Designing a nanobody against a RelE/ParE family toxin

The target is a RelE/ParE family toxin from a type II toxin-antitoxin system of Segatella copri.

Target sequence: MEIKITWSTLAKQQLKDIGQYVADNFGERTANKSLERIVKKVNSLYVFPESGSFDKKYSTDSYTVRHLTIHPNVVYYIQFANQITIMAVAHEKQSPQTVSSMITRFIEHHTK

Starting nanobody: QVQLQESGGGLVQPGSSLRLSCAASGFTSEILTLHWVRQAPGKGPEWVSSIFSAGFYTNYATSVKGRFSISRDNPSKTLYLQMNSLRPEDSAVYYCAARVSGGSGAGDDDYDYRGQGTQVTVSS

Here is the predicted structure of the unmutated complex.
Amino acid sequence: MEIKITWSTLAKQQLKDIGQYVADNFGERTANKSLERIVKKVNSLYVFPESGSFDKKYSTDSYTVRHLTIHPNVVYYIQFANQITIMAVAHEKQSPQTVSSMITRFIEHHTK
Amino acid sequence: QVQLQESGGGLVQPGSSLRLSCAASGFTSEILTLHWVRQAPGKGPEWVSSIFSAGFYTNYATSVKGRFSISRDNPSKTLYLQMNSLRPEDSAVYYCAARVSGGSGAGDDDYDYRGQGTQVTVSS
Repeated sequence: MEIKITWSTLAKQQLKDIGQYVADNFGERTANKSLERIVKKVNSLYVFPESGSFDKKYSTDSYTVRHLTIHPNVVYYIQFANQITIMAVAHEKQSPQTVSSMITRFIEHHTK
Repeated sequence: QVQLQESGGGLVQPGSSLRLSCAASGFTSEILTLHWVRQAPGKGPEWVSSIFSAGFYTNYATSVKGRFSISRDNPSKTLYLQMNSLRPEDSAVYYCAARVSGGSGAGDDDYDYRGQGTQVTVSS
């Protein structure tokens, strides 16, 4: 069974925003390395898809929601069978309400 | 078995355009980022541009921003660098380079793989 990983539109934009912030404050090479750390951690899911911390609040029998922490960021992902979608890349200090809104909005649009 | 092969270099006049290609093959690990790096005679390597494997994040050195465009074609596994408004100071050997998942990468040029390069010469 091969794991497939895709990135939501929100997660792509959030990664771009992180890259721009780091580039503006610390330079382009540092931005590349910071984003590479996030992507490398996400790519570990090809081998260890269940390695993230379990988010029982959003998970069902049909799919699981987990997160990976790459300080100062948190990656939220959903797994349905062999399909993983990176739903969001948030800052660890973002409010629980903001995180919940991102996750529930994604789930409402992609599960019927 | 991993190979990166650059092509498309040449001798051109200032103000001209060139498109460089880099064919990637033999990768067994997931590619994180692809890069263009250039080296002029008597100088150290200079990072030019980067693109992530999914193609949604790109970055450029200040010296080339607005003139160069990095892109990638996933079906053909080819990396491109469109170089417009070329200047004599752009003359260099241009290399493509990669970082992969699980790569060790070290130093300032901490790339896991690098090609042999293609020469770009901009002169009248």

The site is mostly helical. On the target, nonpolar L15, L35 and V39 join W7 from a strand, while K12, K16, E28, R29, N32, K33, E36, K40 and N43 supply charged and polar groups. Numbering runs sequentially along each chain and follows no antibody scheme. All structures and outcomes here are computed predictions, with nothing measured. Each mutant changes the nanobody and is compared with the incumbent, the best design so far.

1. Problem: What does R99→G in CDR3 do? Solution: The mutant ranks worse, and the start remains the incumbent. The binder's arginine forms a salt bridge with target E36, which glycine cannot supply. That loss is a likely cause, although the mutant has no reliably predicted pose to inspect.

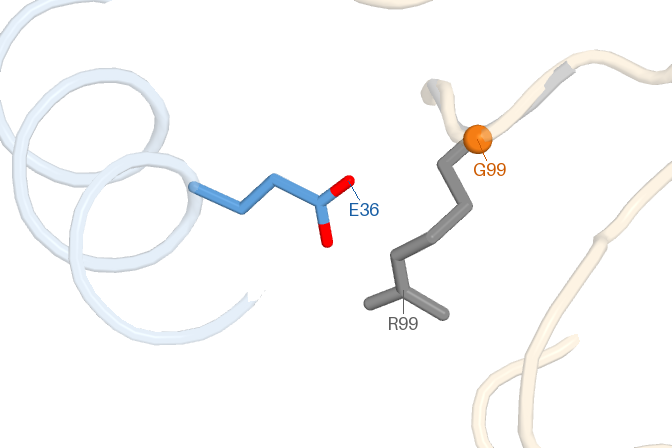
R99→G is overlaid on the earlier pose near target E36, with the old side chain gray, the new residue orange and the target blue. Here and below, any dashes link polar atoms that lie close in one sampled model; some don't hold up in repeat predictions, and the text doesn't count them.

2. Problem: How does S50→H in CDR2 fare? Solution: It ranks far worse and is dropped. The small serine hydrogen-bonds to target N32. With histidine the placement of the nanobody becomes uncertain, perhaps because the ring needs more room than this position offers.

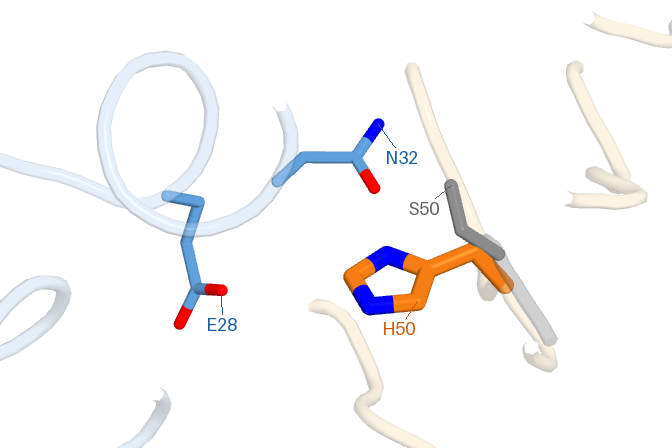
S50→H is shown with target E28 and N32.

3. Problem: What follows from F56→W in CDR2? Solution: This mutant ranks better and becomes the incumbent. Phenylalanine rests against target W7, K12 and L15, and tryptophan keeps these while reaching K16. Its broader ring plausibly covers more nonpolar surface, outweighing losses elsewhere that include binder N59's hydrogen bond to the backbone of target E28.

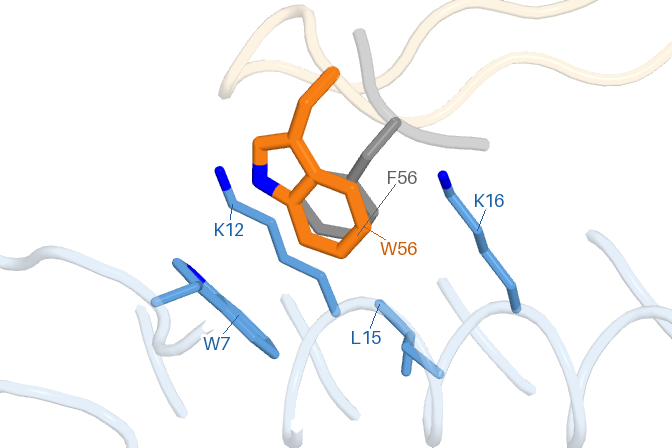
F56→W is shown with target W7, K12, L15 and K16.

4. Problem: Where does Y57→I, next door in CDR2, leave the design? Solution: It ranks worse, so tyrosine stays. The aromatic ring lies against target L15, K16 and L35, whereas isoleucine reaches only L15. Binder N59 also loses a hydrogen bond to target N32. Being nonpolar seems insufficient here without the ring's reach.

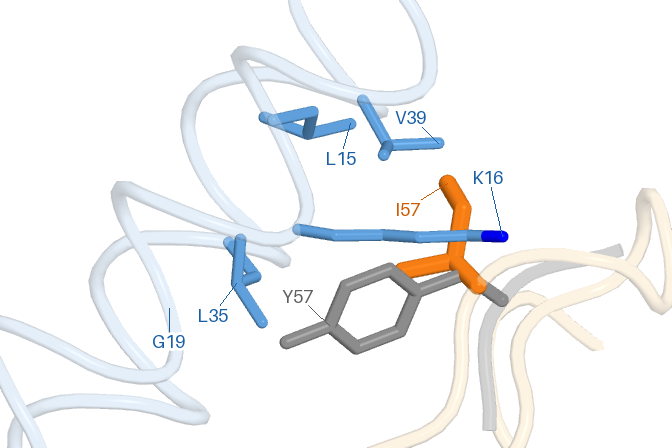
Y57→I appears among target L15, K16, G19, L35 and V39.

5. Problem: How does S50→N + S101→G, spanning CDR2 and CDR3, compare? Solution: The pair ranks worse and is set aside. Asparagine preserves serine's hydrogen bond to target N32, but binder N59 loses its own bond to that residue. Position 101 only grazes the target before and after. A disturbed polar network is plausible, though neither change is tested alone.

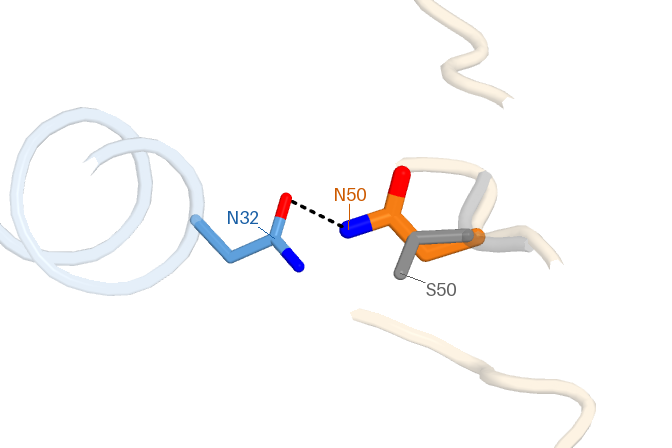
S50→N is shown beside target N32.

6. Problem: What happens with R99→Y in CDR3? Solution: The result ranks far worse, and arginine is retained. Although close to the like charge of target K33, arginine lies against target E36 and pairs with its carboxylate. Tyrosine yields no dependable pose. Like glycine it lacks the charge, and its rigid ring may also be hard to accommodate.

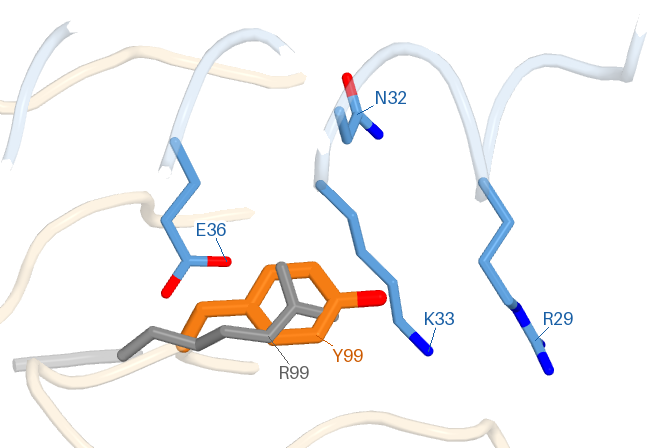
R99→Y appears with target R29, N32, K33 and E36.

7. Problem: What is the effect of A54→I in CDR2? Solution: It ranks better and is carried forward. Alanine makes no lasting contact, while isoleucine settles against target W7 and V39. The larger, branched side chain probably fills space over a hydrophobic patch that a methyl group cannot reach.

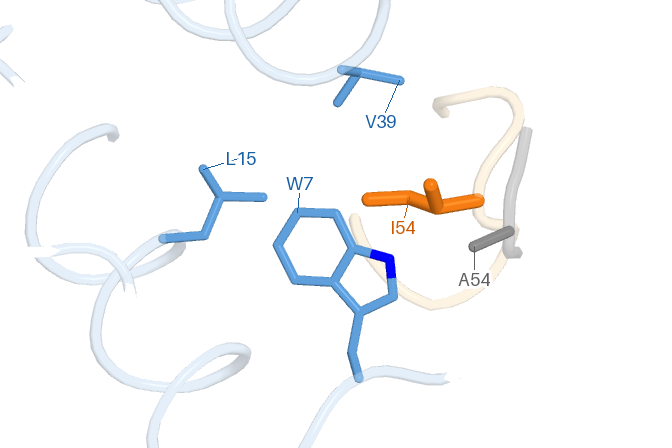
A54→I is shown with target W7, L15 and V39.

8. Problem: How does the design respond to Y57→E in CDR2? Solution: It ranks far worse, leaving the incumbent in place. Tyrosine covers target L15, K16 and L35, but the glutamate mutant cannot be placed with confidence. Despite the nearby lysine, putting a carboxylate against leucines likely adds a cost to losing the ring.

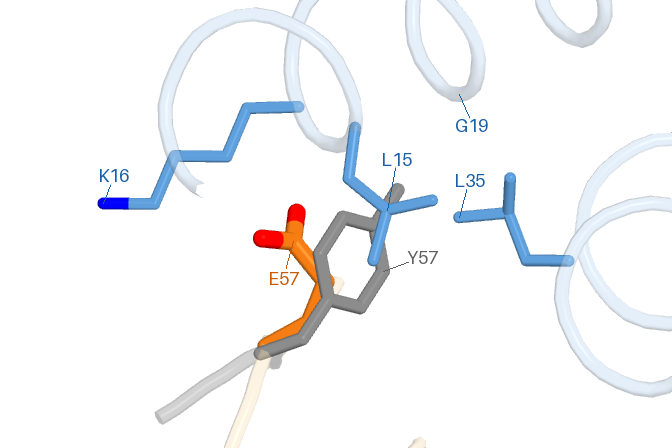
Y57→E is overlaid on the earlier pose with target L15, K16, G19 and L35.

9. Problem: What comes of H35→N in CDR1? Solution: The mutant ranks about the same and is not adopted. Histidine only brushes target E36, and asparagine has no steady partner. Elsewhere, binder K65 gains a salt bridge to target E28 while binder E30 loses a hydrogen bond to target N43. The changed position appears peripheral.

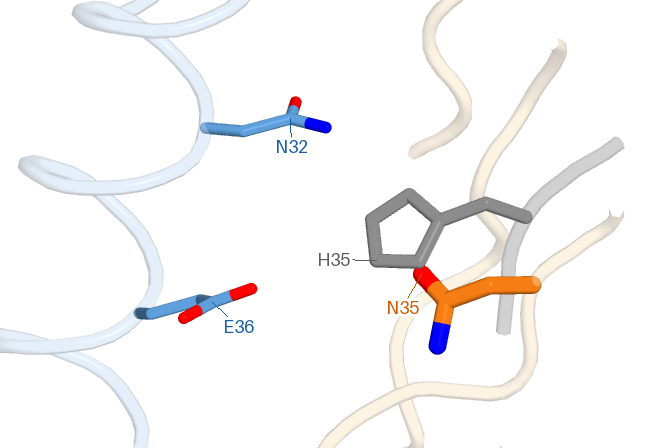
H35→N is shown near target N32 and E36.

10. Problem: How does T33→S + F52→L, across CDR1 and CDR2, fare? Solution: The pair ranks far better and gives the new incumbent. Serine keeps threonine's hydrogen bond and packing with target E36. Phenylalanine touches target N32, L35 and E36, whereas leucine touches only L35. Meanwhile binder W47 gains contact with target R29, binder Y57 reaches target G19, and binder N59 bonds to the backbone of target E28, though hydrogen bonds from binder S53 and S101 disappear. The smaller side chains may let the whole face seat more comfortably, but the credit cannot be divided.

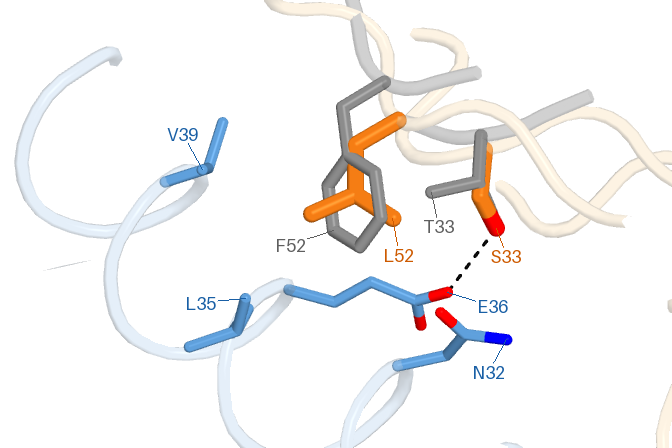
T33→S + F52→L appears with target N32, L35, E36 and V39.

11. Problem: What does S33→Y + L52→F do at those same positions? Solution: This combination ranks far worse and is discarded. In the incumbent, serine bonds to target E36 and leucine meets target L35, while the mutant has no trustworthy pose. Earlier designs dock with phenylalanine at 52, so crowding by tyrosine is a reasonable suspicion, though its effect is not isolated.

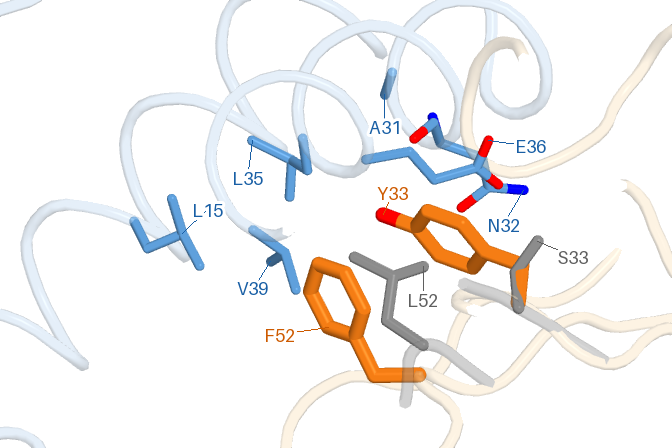
S33→Y + L52→F is overlaid on the earlier pose near target N32, L35, E36 and V39.

12. Problem: Where does N59→Y in CDR2 place? Solution: It ranks far worse, so asparagine stays. Asparagine hydrogen-bonds to target N32 and to both the backbone and side chain of target E28. Tyrosine keeps a bond to N32 and leans on target L35, but gives up E28. Binder S50 also loses its bond to target N32. New contacts elsewhere apparently cannot replace the compact amide's network.

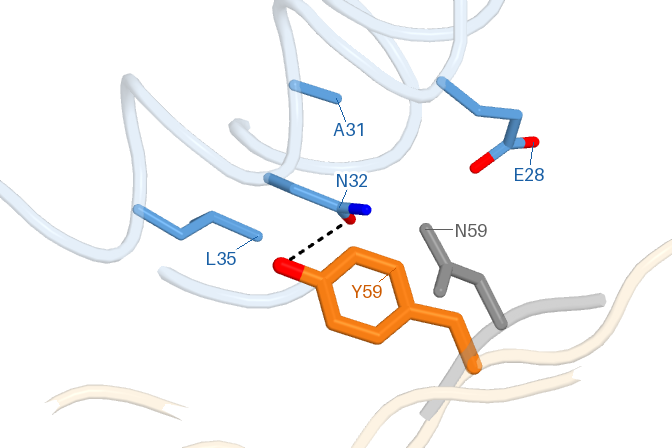
N59→Y is shown with target E28, A31, N32 and L35.

13. Problem: What follows from I54→D in CDR2? Solution: The mutant ranks worse, and the incumbent stands. Isoleucine's contacts with target W7 and V39 vanish, and aspartate finds no stable partner. Other contacts shift in both directions, but the simplest reading is that a short, charged side chain suits this nonpolar patch poorly.

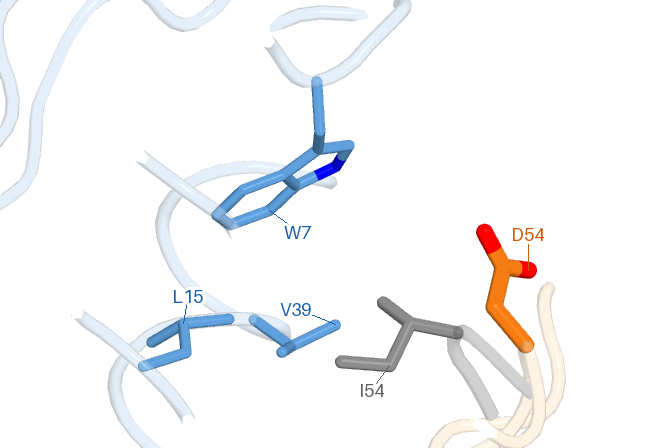
I54→D appears beside target W7, L15 and V39.

14. Problem: How does I54→V + R99→K, in CDR2 and CDR3, compare? Solution: Together they rank worse, and neither is kept. Valine still touches target W7 and V39. Lysine preserves the salt bridge to target E36 but lacks arginine's packing against target K33 and E36. Either the smaller hydrophobe or the missing guanidinium group could be responsible, as could binder E30's lost contact with target N43.

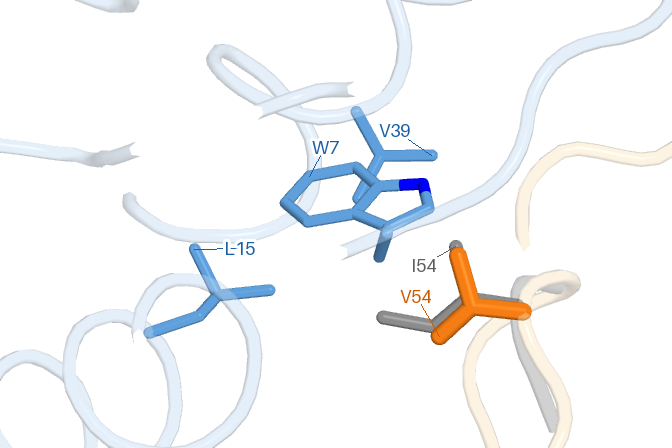
I54→V is shown with target W7, L15 and V39.

15. Problem: What happens with L32→Y in CDR1? Solution: It ranks far worse, so leucine remains. Both side chains lie against target E36 and K40, so the local contacts do not explain the result. Binder E30, W47 and I54 lose packing with target N43, R29 and W7 respectively, suggesting that the ring shifts the nanobody's seating.

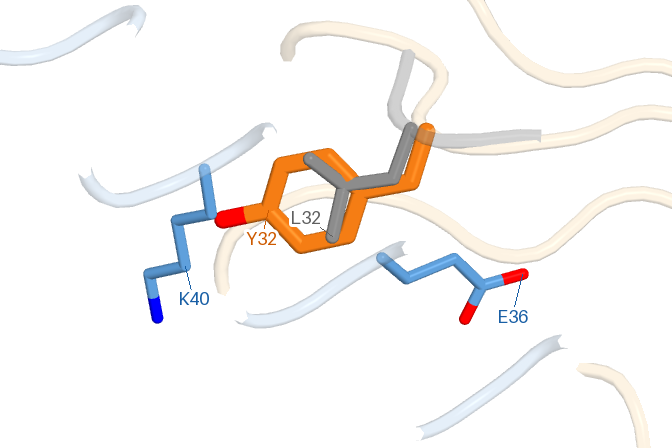
L32→Y is shown beside target E36 and K40.

16. Problem: What is the effect of L32→I + I54→E, in CDR1 and CDR2? Solution: The mutant ranks worse and is left behind. Isoleucine at 32 keeps contact with target E36 and K40 and adds V39, while glutamate at 54 gives up target W7 and V39. The resemblance to the aspartate mutant points toward position 54, without proving it.

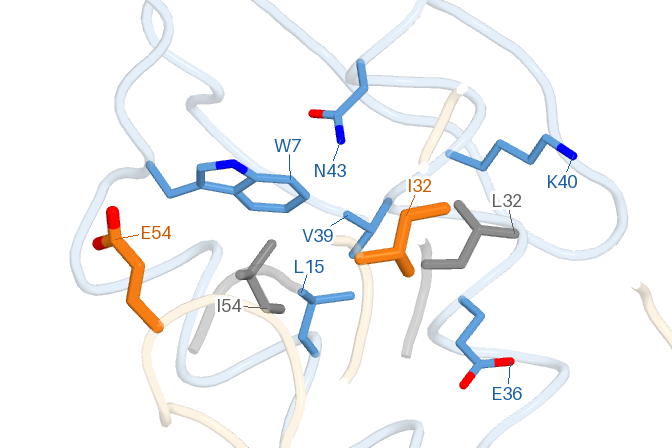
L32→I + I54→E appears with target W7, L15, E36, V39, K40 and N43.

17. Problem: How does L32→G + Y57→R, also in CDR1 and CDR2, fare? Solution: It ranks far worse, and the incumbent holds. Leucine contacts target E36 and K40, and tyrosine covers target K16, G19 and L35. No reliable pose emerges once both are replaced. Glycine may leave a gap and arginine may repel target K16, but their shares are unknown.

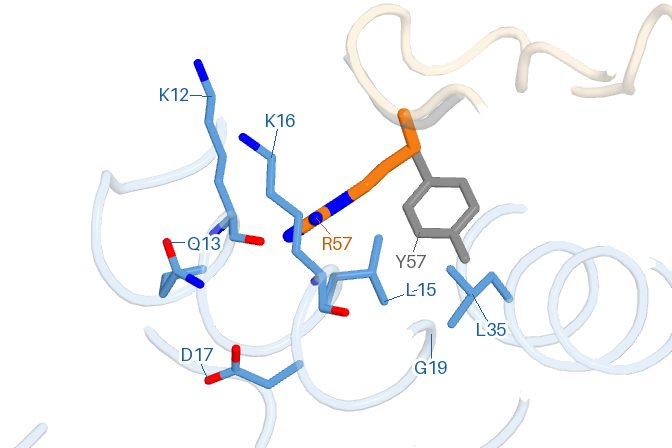
Y57→R is overlaid on the earlier pose near target K12, L15, K16, G19 and L35.

The best design overall is mutant 10, which carries T33→S + F52→L + A54→I + F56→W. It ranks far better than the start, and its interface is predicted with confidence.

Final nanobody: QVQLQESGGGLVQPGSSLRLSCAASGFTSEILSLHWVRQAPGKGPEWVSSILSIGWYTNYATSVKGRFSISRDNPSKTLYLQMNSLRPEDSAVYYCAARVSGGSGAGDDDYDYRGQGTQVTVSS

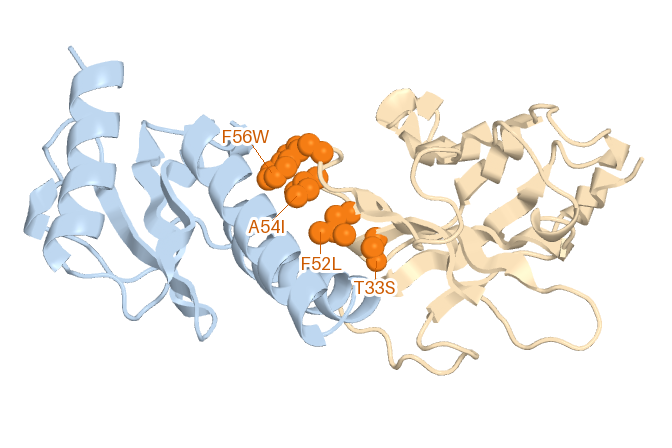
The whole final complex shows the target in pale blue and the binder in pale orange, with side chains that differ from the start as orange spheres.

For this target, the predictions favor a binder whose CDR2 covers the nonpolar surface: tryptophan at 56 against target W7, K12, L15 and K16, tyrosine at 57 against target K16, G19 and L35, and isoleucine at 54 against target W7 and V39. They favor compact polar groups alongside, with serine at 50 bonding to target N32 and asparagine at 59 linking target E28 and N32. Target E36 is best met by arginine at 99 and a small hydroxyl side chain at 33, with leucine at 32 packed beside it. Serine at 33 and leucine at 52 are favored as a pair.

The same predictions argue against rings at binder positions 32, 50 and 59, and probably 33. They also disfavor acidic side chains at 54 or 57, giving up the ring at 57, and removing the positive charge at 99. Added bulk is expected to help binding over the patch around target W7, while the positions facing target N32 appear to need compact side chains.